User: The target is a Fic family protein from Bacteroidota: MVQQELAEPTLYSRVLKIVDEKARSRKEISTALNQLSISGQLNVTINSLLDHGLIEWTIPDVPHSPKQQYRITRKGQGFLDLLK

The starting nanobody, numbered sequentially along its chain, is: QVQLVESGGGSVQAGGSLRLSCVASGDIGGIFNMGWFRQAPGKEREGVAALNILLARAYYADSVKGRFTVSLDNAKNTVYLQMNSLKPEDTALYYCAASKDLETFSVEPSDFAYWGQGTQVTVSA

A model of the two together, with the target as the first chain:
């Protein structure tokens, strides 16, 4: 038998929660994490969440748009709901 | 190409503590689960503790709950197992394992694709 417990927040869980509140740019996510600049680990985290369909671009036709933001998907929300 | 290297094993007396570390390297993007498994001589490998990194949720075998704590340092790509109140029955070869499977919510060995070489933990009475 295994028992579940909450662990300390991870970068993945923190990013999911940040974008669950509202769509955010990479810089806005970095600022919410109290980072002075966008870290390499944040980039890896965002790209991984994107690749697995947990977050998505708000402007999918223009990947490098200076206005690009990330929002949580229904799949991502489903994973956050497992915390309840 | 994920490489996992465990350290921190050793010998202690019952009631003692040890802290295991597992450093992940290589193509570590998309690792959503890391965990600790153990195998005593003549026994099957069993799950000890695992961390779902996406949800920040830890899973523990009943035999170790309250004594062991799994944690992660994202900046160092390192998962830890803090083992307190050790008992002789905790003696085993301890393995770090990882999964890129988004839906792994278990400590089942078959759900983990990447494995370290193991570190020995010996607890004397």
């Amino acid at each position: 038998m295994v028992q579940q417990e909450l662990a300390e927040p991870t970068l993945y869980s923190r990013v999911l929660k940040i974008v669950d509140e509202k769509a955010r740019s990479r810089k806005e996510i970095s600022t919410a994490l109290n980072q002075l600049s966008i870290s390499g680990q944040l980039n890896v985290t965002i790209n991984s969440l994107l690749d697995h369909g947990l977050i998505e671009w708000t402007i999918p036709d223009v990947p490098h748009s200076p206005k690009q933001q990330y929002r949580i998907t229904r799949k991502g929300q489903g994973f956050l709901d497992l915390l309840k | 190409q994920v490489q996992l290297v465990e350290s921190g094993g050793g010998s202690v007396q019952a009631g003692g503590s040890l802290r295991l570390s597992c450093v992940a390297s290589g193509d570590i993007g998309g690792i959503f689960n890391m965990g600790w498994f153990r195998q005593a001589p003549g026994k099957e490998r069993e799950g000890v503790a695992a961390l779902n990194i996406l949800l920040a949720r830890a899973y523990y075998a009943d035999s170790v709950k309250g004594r062991f704590t799994v944690s992660l340092d994202n900046a160092k790509n390192t998962v830890y197992l803090q083992m307190n109140s050790l008992k002789p029955e905790d003696t085993a070869l301890y393995y770090c394992a990882a999964s890129k499977d988004l839906e792994t919510f278990s400590v089942e060995p078959s759900d983990f694709a990447y494995w370290g070489q193991g570190t020995q933990v010996t607890v004397s009475a």

Advisor: Every structure and binding outcome here is computed, and none is measured.

User: True or false: L102F/F105M would outperform the starting design.

Advisor: False, it is predicted to underperform. In CDR3, Leu102 rests against target His52, Leu54 and Phe79, and Phe105 against target Leu82. The variant has no reliable pose to show which substitution hurts. The start remains the working design.

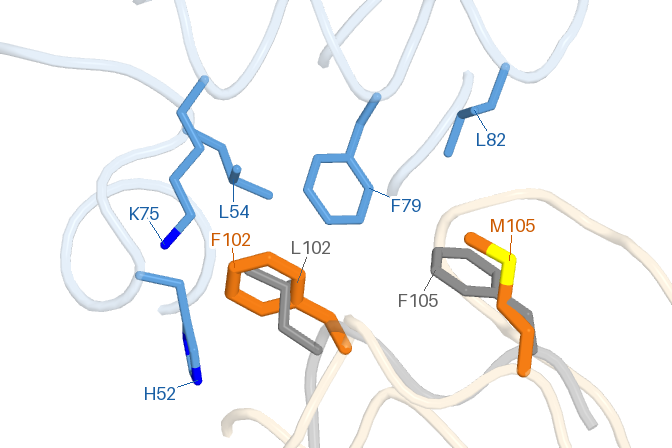
L102F/F105M near target His52, Leu54, Phe79 and Leu82, with old side chains gray, new ones orange and target residues blue. These views use one predicted model apiece and draw its polar contacts as dashes; the discussion ignores those that don't recur across predictions.

User: How does binding shift, if at all, with Y59R/F105W?

Advisor: Predicted binding shifts downward, so both are dropped. CDR2 Tyr59 only grazes target Gln3, while binder Phe105 meets target Leu82. The variant cannot be placed confidently, leaving the cause open.

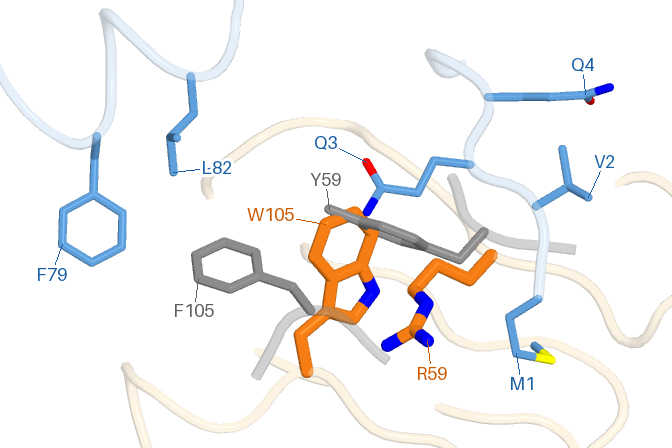
Y59R/F105W near target Gln3, Phe79 and Leu82.

User: Imagine G29V/I53L/S106G. How would affinity compare?

Advisor: Predicted affinity is higher, making this the working design. In CDR1, Gly29 merely brushes target Val44, whereas Val29 lies against target Asn47 and Ser48, plausibly covering more of that helix. CDR2 Leu53 keeps the backbone hydrogen bond to target Thr10 and the packing on Tyr12, and CDR3 Gly106 skims target Met1. Binder Ile28 also gains target Val44, and Ile31 a backbone hydrogen bond to target Tyr12. No single substitution can be credited.

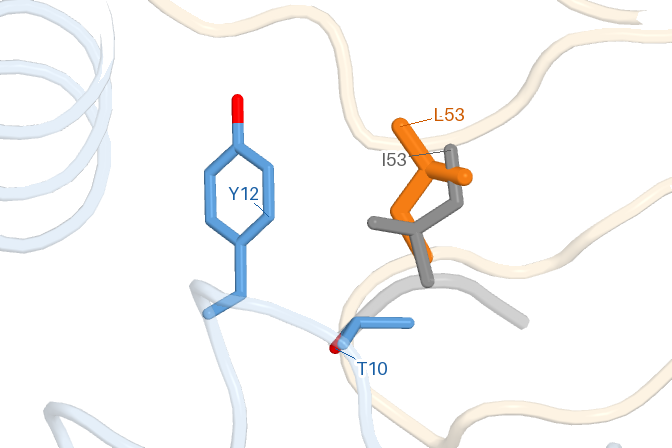
I53L beside target Thr10 and Tyr12.

User: Briefly, what is the expected effect of N52H/V107I?

Advisor: It is expected to enhance binding, and both carry forward. CDR3 Ile107 settles against target Met1, which valine hardly reaches. CDR2 position 52 has no steady target contact either way, so the longer aliphatic side chain is the likelier cause, though it is not isolated.

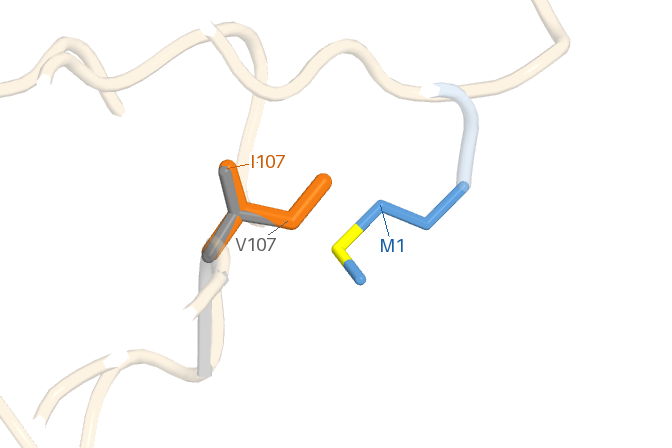
V107I beside target Met1.

User: Will I28M/L51M let the binder engage more strongly?

Advisor: No, less strongly in the prediction, so neither stays. CDR1 Met28 only brushes target Val44, where isoleucine packs. CDR2 Met51 meets target Ala7 instead of Leu6, and the backbone bonds of binder Ala56 and Ala58 move from target Leu6 and Gln4 to Ala7 and Glu5. The strand pairing appears to slip by one residue.

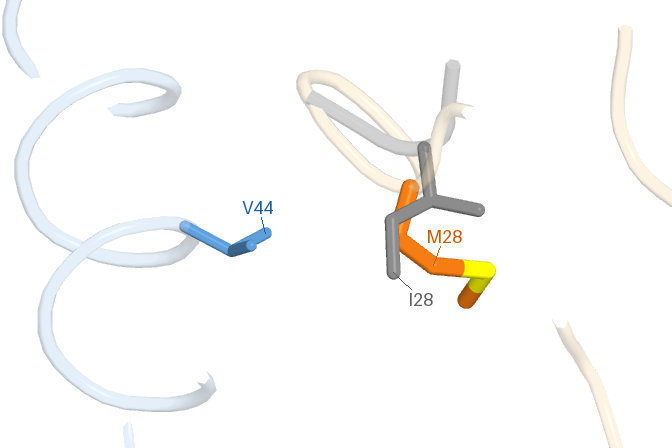
I28M beside target Val44.

User: True or false: M34L/L102S/F105K would outperform the working design.

Advisor: True, by a large predicted margin, and all three are kept. Ser102 retains target Phe79 but releases target His52 and Leu54. Lys105 loses a faint touch on target Met1, and CDR1 position 34 has no steady contact before or after. Meanwhile, binder Phe32 gains target Leu49 and Leu54. A smaller residue at 102 may leave room for that ring, though the three effects cannot be separated.

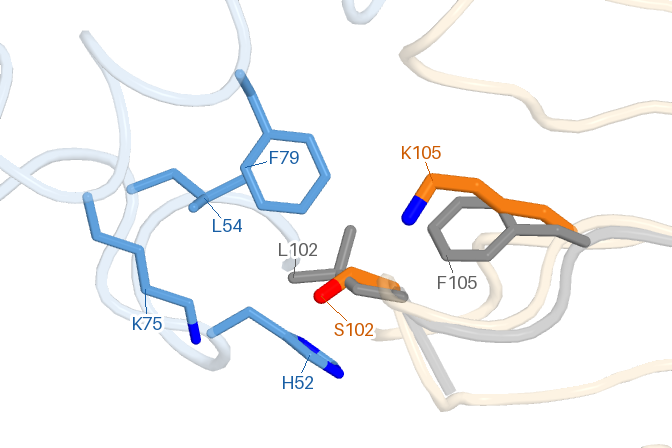
L102S/F105K near target His52, Leu54, Lys75 and Phe79.

User: Which way, if any, does F32I/L55T move binding?

Advisor: Sharply downward in the prediction, so it is discarded. CDR1 Phe32 spans target Tyr12, Ser48, Leu49, His52 and Leu54, while isoleucine reaches only Tyr12 and His52. In CDR2, the smaller, polar Thr55 loses leucine's hold on target Phe79 and Leu82. Both probably sacrifice hydrophobic burial.

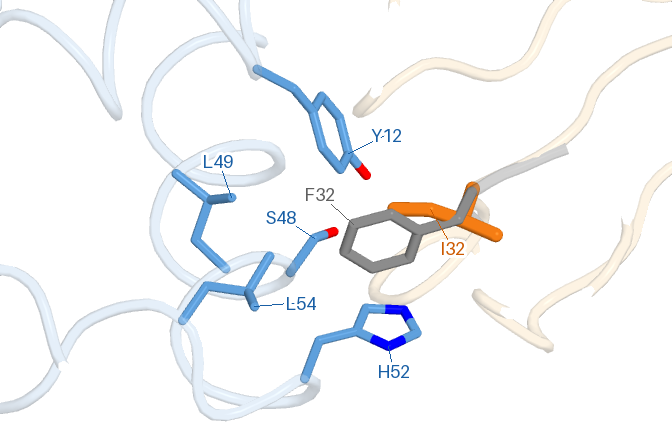
F32I among target Tyr12, Ser48, Leu49, His52 and Leu54.

User: Suppose the only difference is I31L/L53Y/L54F. How does affinity compare?

Advisor: Computed affinity is much lower, and the working design stands. Leu31 loses the backbone hydrogen bond to target Tyr12, while Tyr53 preserves leucine's contacts. Binder Phe54 keeps target Tyr12 and Phe79 but loses Ser13 and Leu16, and binder Phe32 leaves target Ser48 and Leu49. The added rings may prevent close seating.

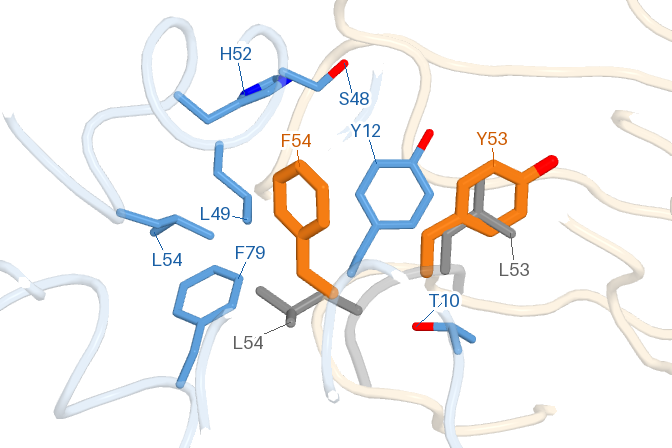
L53Y/L54F near target Thr10, Tyr12 and Phe79.

User: In short, what should Y59H do?

Advisor: It is expected to diminish binding, so tyrosine stays. His59 still contacts target Met1 and Gln3 and even adds a hydrogen bond to Gln3. Elsewhere, binder Ser102 loses target Phe79 and binder Asn74 gains target Leu11. These contacts do not clearly explain the decline.

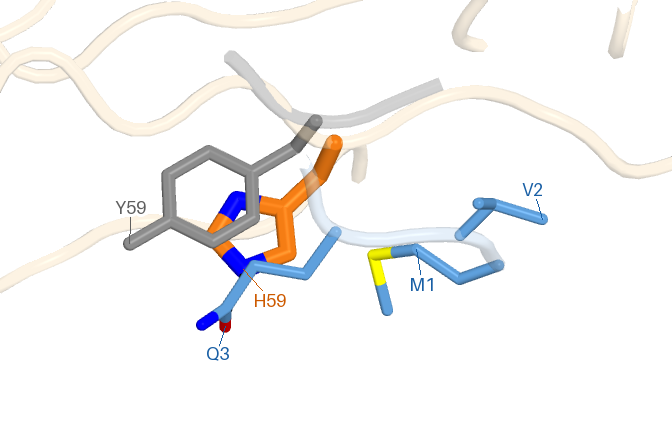
Y59H beside target Met1, Val2 and Gln3.

User: Will A56G make the binder engage more strongly?

Advisor: Yes, according to the prediction, and it joins the working design. CDR2 Gly56 gives up packing on target Leu6 but keeps their backbone hydrogen bond, and binder Leu54 gains a backbone bond to target Thr10. Glycine's flexibility may help the loop fit where the target's strand ends.

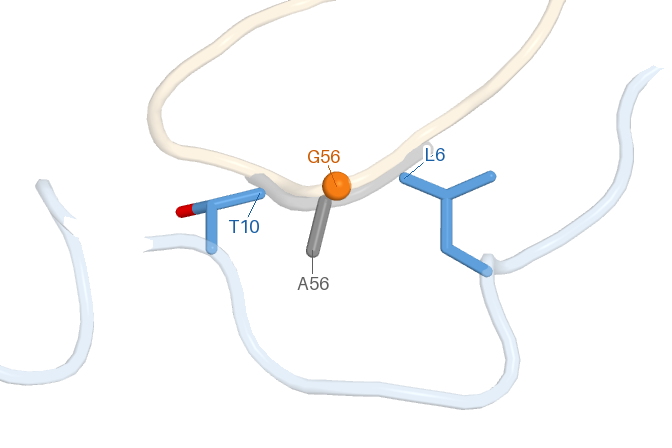
A56G beside target Leu6 and Thr10.

User: True or false: F32L/R57N/Y59D would beat the working design.

Advisor: False, it is predicted to fall far short and is set aside. It removes the broadly packed Phe32 ring, the Tyr59 ring on target Met1 and Gln3, and CDR2 Arg57, which touches target Gln3 and hydrogen-bonds to the backbone of target Leu82. No dependable pose emerges, so the new contacts are unknown.

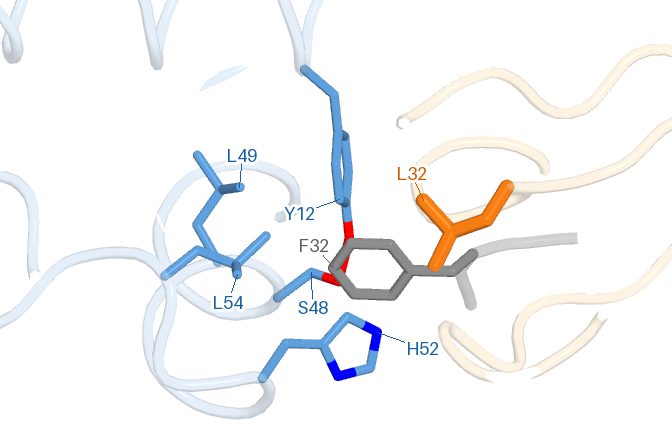
F32L among target Tyr12, Ser48, Leu49 and His52.

User: How does binding shift with F32L/L55I/Y59F?

Advisor: Modelled binding shifts far downward, so none is retained. Leu32 loses target Ser48 and Leu49, as isoleucine does, suggesting that aliphatic residues cannot match the ring's reach. Ile55 holds target Leu82 but loses Phe79 and Leu83. Phe59 keeps tyrosine's packing, although binder Arg57 loses both its contacts.

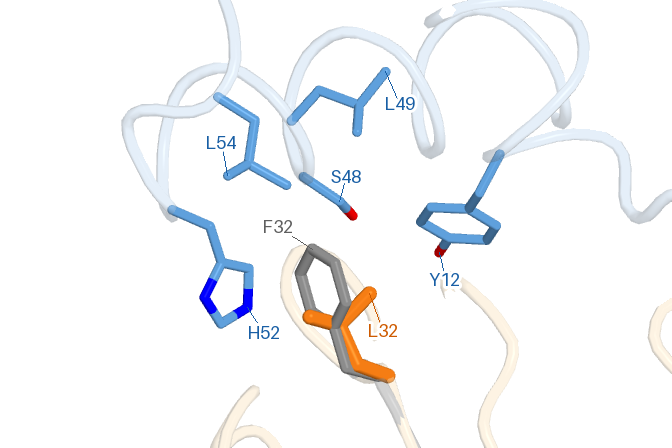
F32L with target Tyr12, Ser48, Leu49, His52 and Leu54.

User: Imagine K100E alone. How would affinity compare?

Advisor: Predicted affinity is far lower, so lysine remains. CDR3 Lys100 makes a backbone hydrogen bond to target His52, and the variant has no trustworthy pose. A backbone bond does not explain a side-chain preference, but charge reversal might disturb the loop or its electrostatic fit.

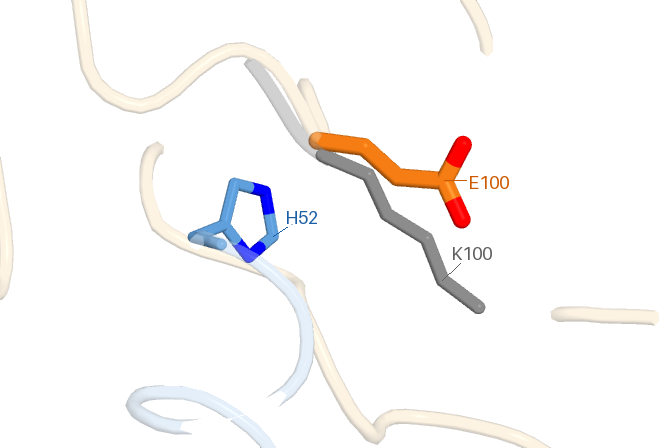
K100E beside target His52.

User: What is the expected effect of I28T/E103F?

Advisor: It is expected to weaken binding and is not kept. CDR3 Phe103 packs against target Lys75 and Phe79, where glutamate only skims Phe79, but binder Ser102 loses that same ring. Thr28 also loosens the contact with target Val44. The losses apparently outweigh the new packing.

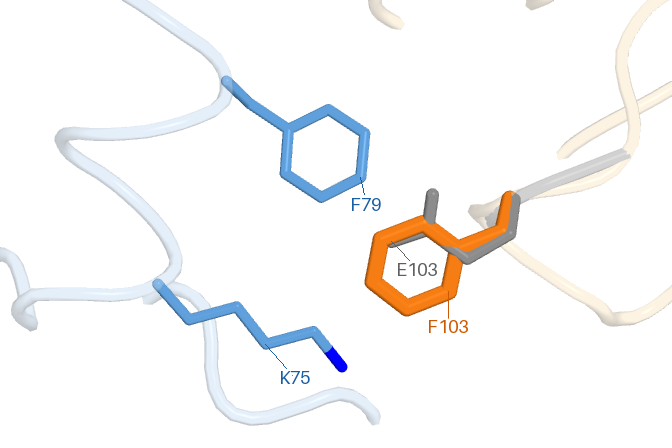
E103F beside target Lys75 and Phe79.

User: Will L53M/Y59S/S102R strengthen engagement?

Advisor: No, predicted engagement is much weaker, and the working design is unchanged. These substitutions replace side chains lying on target Tyr12, on Met1 and Gln3, and on Phe79, respectively. Arginine may be too bulky at 102, but without a credible pose that is conjecture.

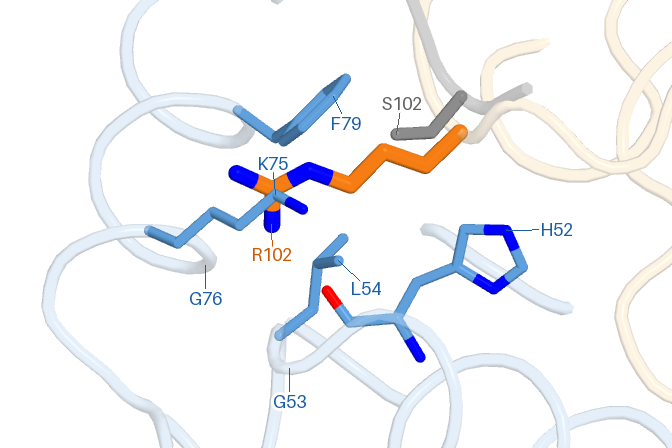
S102R, laid onto the earlier design's pose, near target His52, Leu54, Lys75 and Phe79.

User: True or false: I31V/L54I/G106R would outperform the working design.

Advisor: False, it is predicted to underperform and is dropped. Val31 loses the backbone bond to target Tyr12, and Arg106 finds no steady partner. Binder Ile54 retains target Thr10, Tyr12 and Phe79 but, like phenylalanine, misses Leu16, suggesting that leucine's shape matters beyond its hydrophobicity.

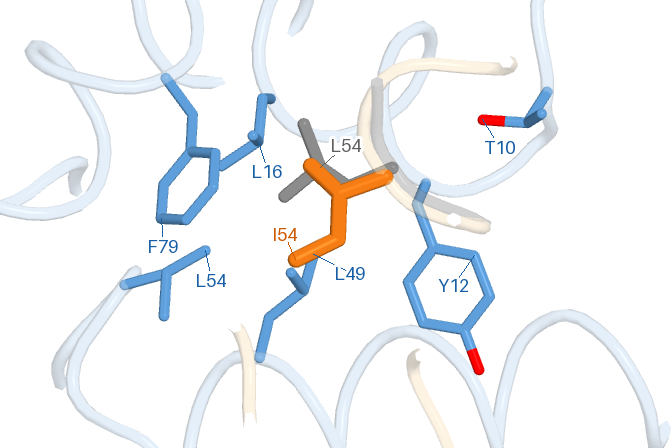
L54I among target Thr10, Tyr12, Leu16 and Phe79.

User: Does binding shift with I28E/G30Y/L54F?

Advisor: Predicted binding drops steeply, so nothing carries forward. Glutamate puts a charge where Ile28 meets target Val44, tyrosine adds bulk where the Gly30 backbone bonds to target Ser48, and phenylalanine replaces the leucine reaching target Leu16. Any could hurt, and the pose is too uncertain to tell.

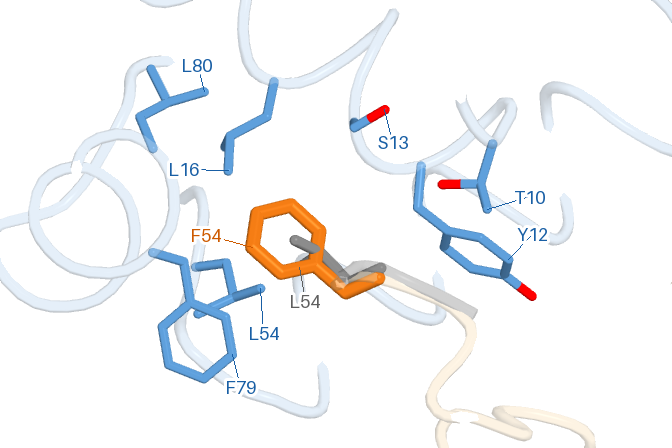
L54F among target Thr10, Tyr12, Leu16 and Phe79.

User: Picture the working design with G30E/F32L/G56Q. How would affinity compare?

Advisor: Computed affinity is much lower, and the design is rejected. Two glycines whose backbones bond to target Ser48 and Leu6 acquire side chains, and the Phe32 ring disappears. Crowding and lost packing are plausible, but no reliable pose supports either.

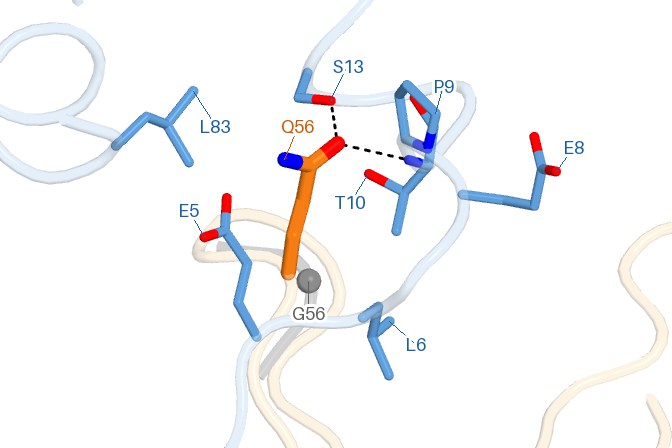
G56Q near target Glu5, Leu6, Pro9 and Thr10.

User: Which design is best overall?

Advisor: The design combining G29V/M34L/N52H/I53L/A56G/L102S/F105K/S106G/V107I, which has a confidently modelled interface and is predicted to bind far better than the start: QVQLVESGGGSVQAGGSLRLSCVASGDIVGIFNLGWFRQAPGKEREGVAALHLLLGRAYYADSVKGRFTVSLDNAKNTVYLQMNSLKPEDTALYYCAASKDSETKGIEPSDFAYWGQGTQVTVSA

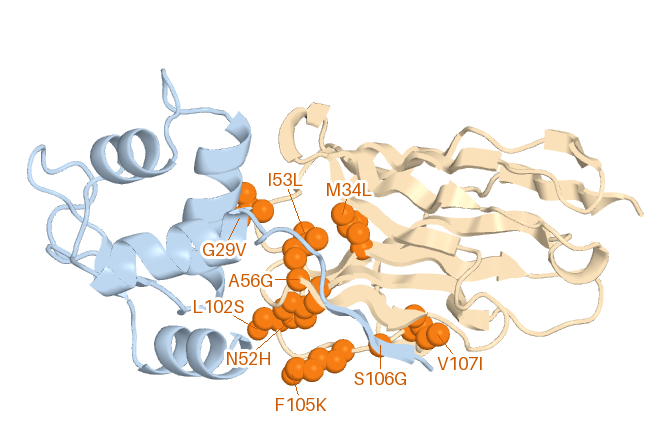
The whole final complex, with the target pale blue, the binder pale orange and side chains that differ from the start as orange spheres.

User: What does this target want from a binder?

Advisor: The predictions favor a closely fitted hydrophobic center: an aromatic Phe32 against target Tyr12, Ser48, Leu49 and His52, leucine at binder 54 reaching target Leu16 and Phe79, and leucine at 55 on target Phe79, Leu82 and Leu83. Around it, they favor aliphatic side chains at binder 28, 29, 51, 53 and 107.

They also favor backbone pairing of binder Gly56, Ala58 and Tyr60 with target Leu6, Gln4 and Val2. Single substitutions support glycine over alanine at 56, tyrosine over histidine at 59 and lysine over glutamate at 100. The other preferences, including a small residue at 102, are inferred from combined substitutions.

The predictions disfavor shrinking binder Phe32, reshaping its leucines at 54 and 55, enlarging its glycines at 30 and 56, reversing the charge at 100, or shifting the strand pairing.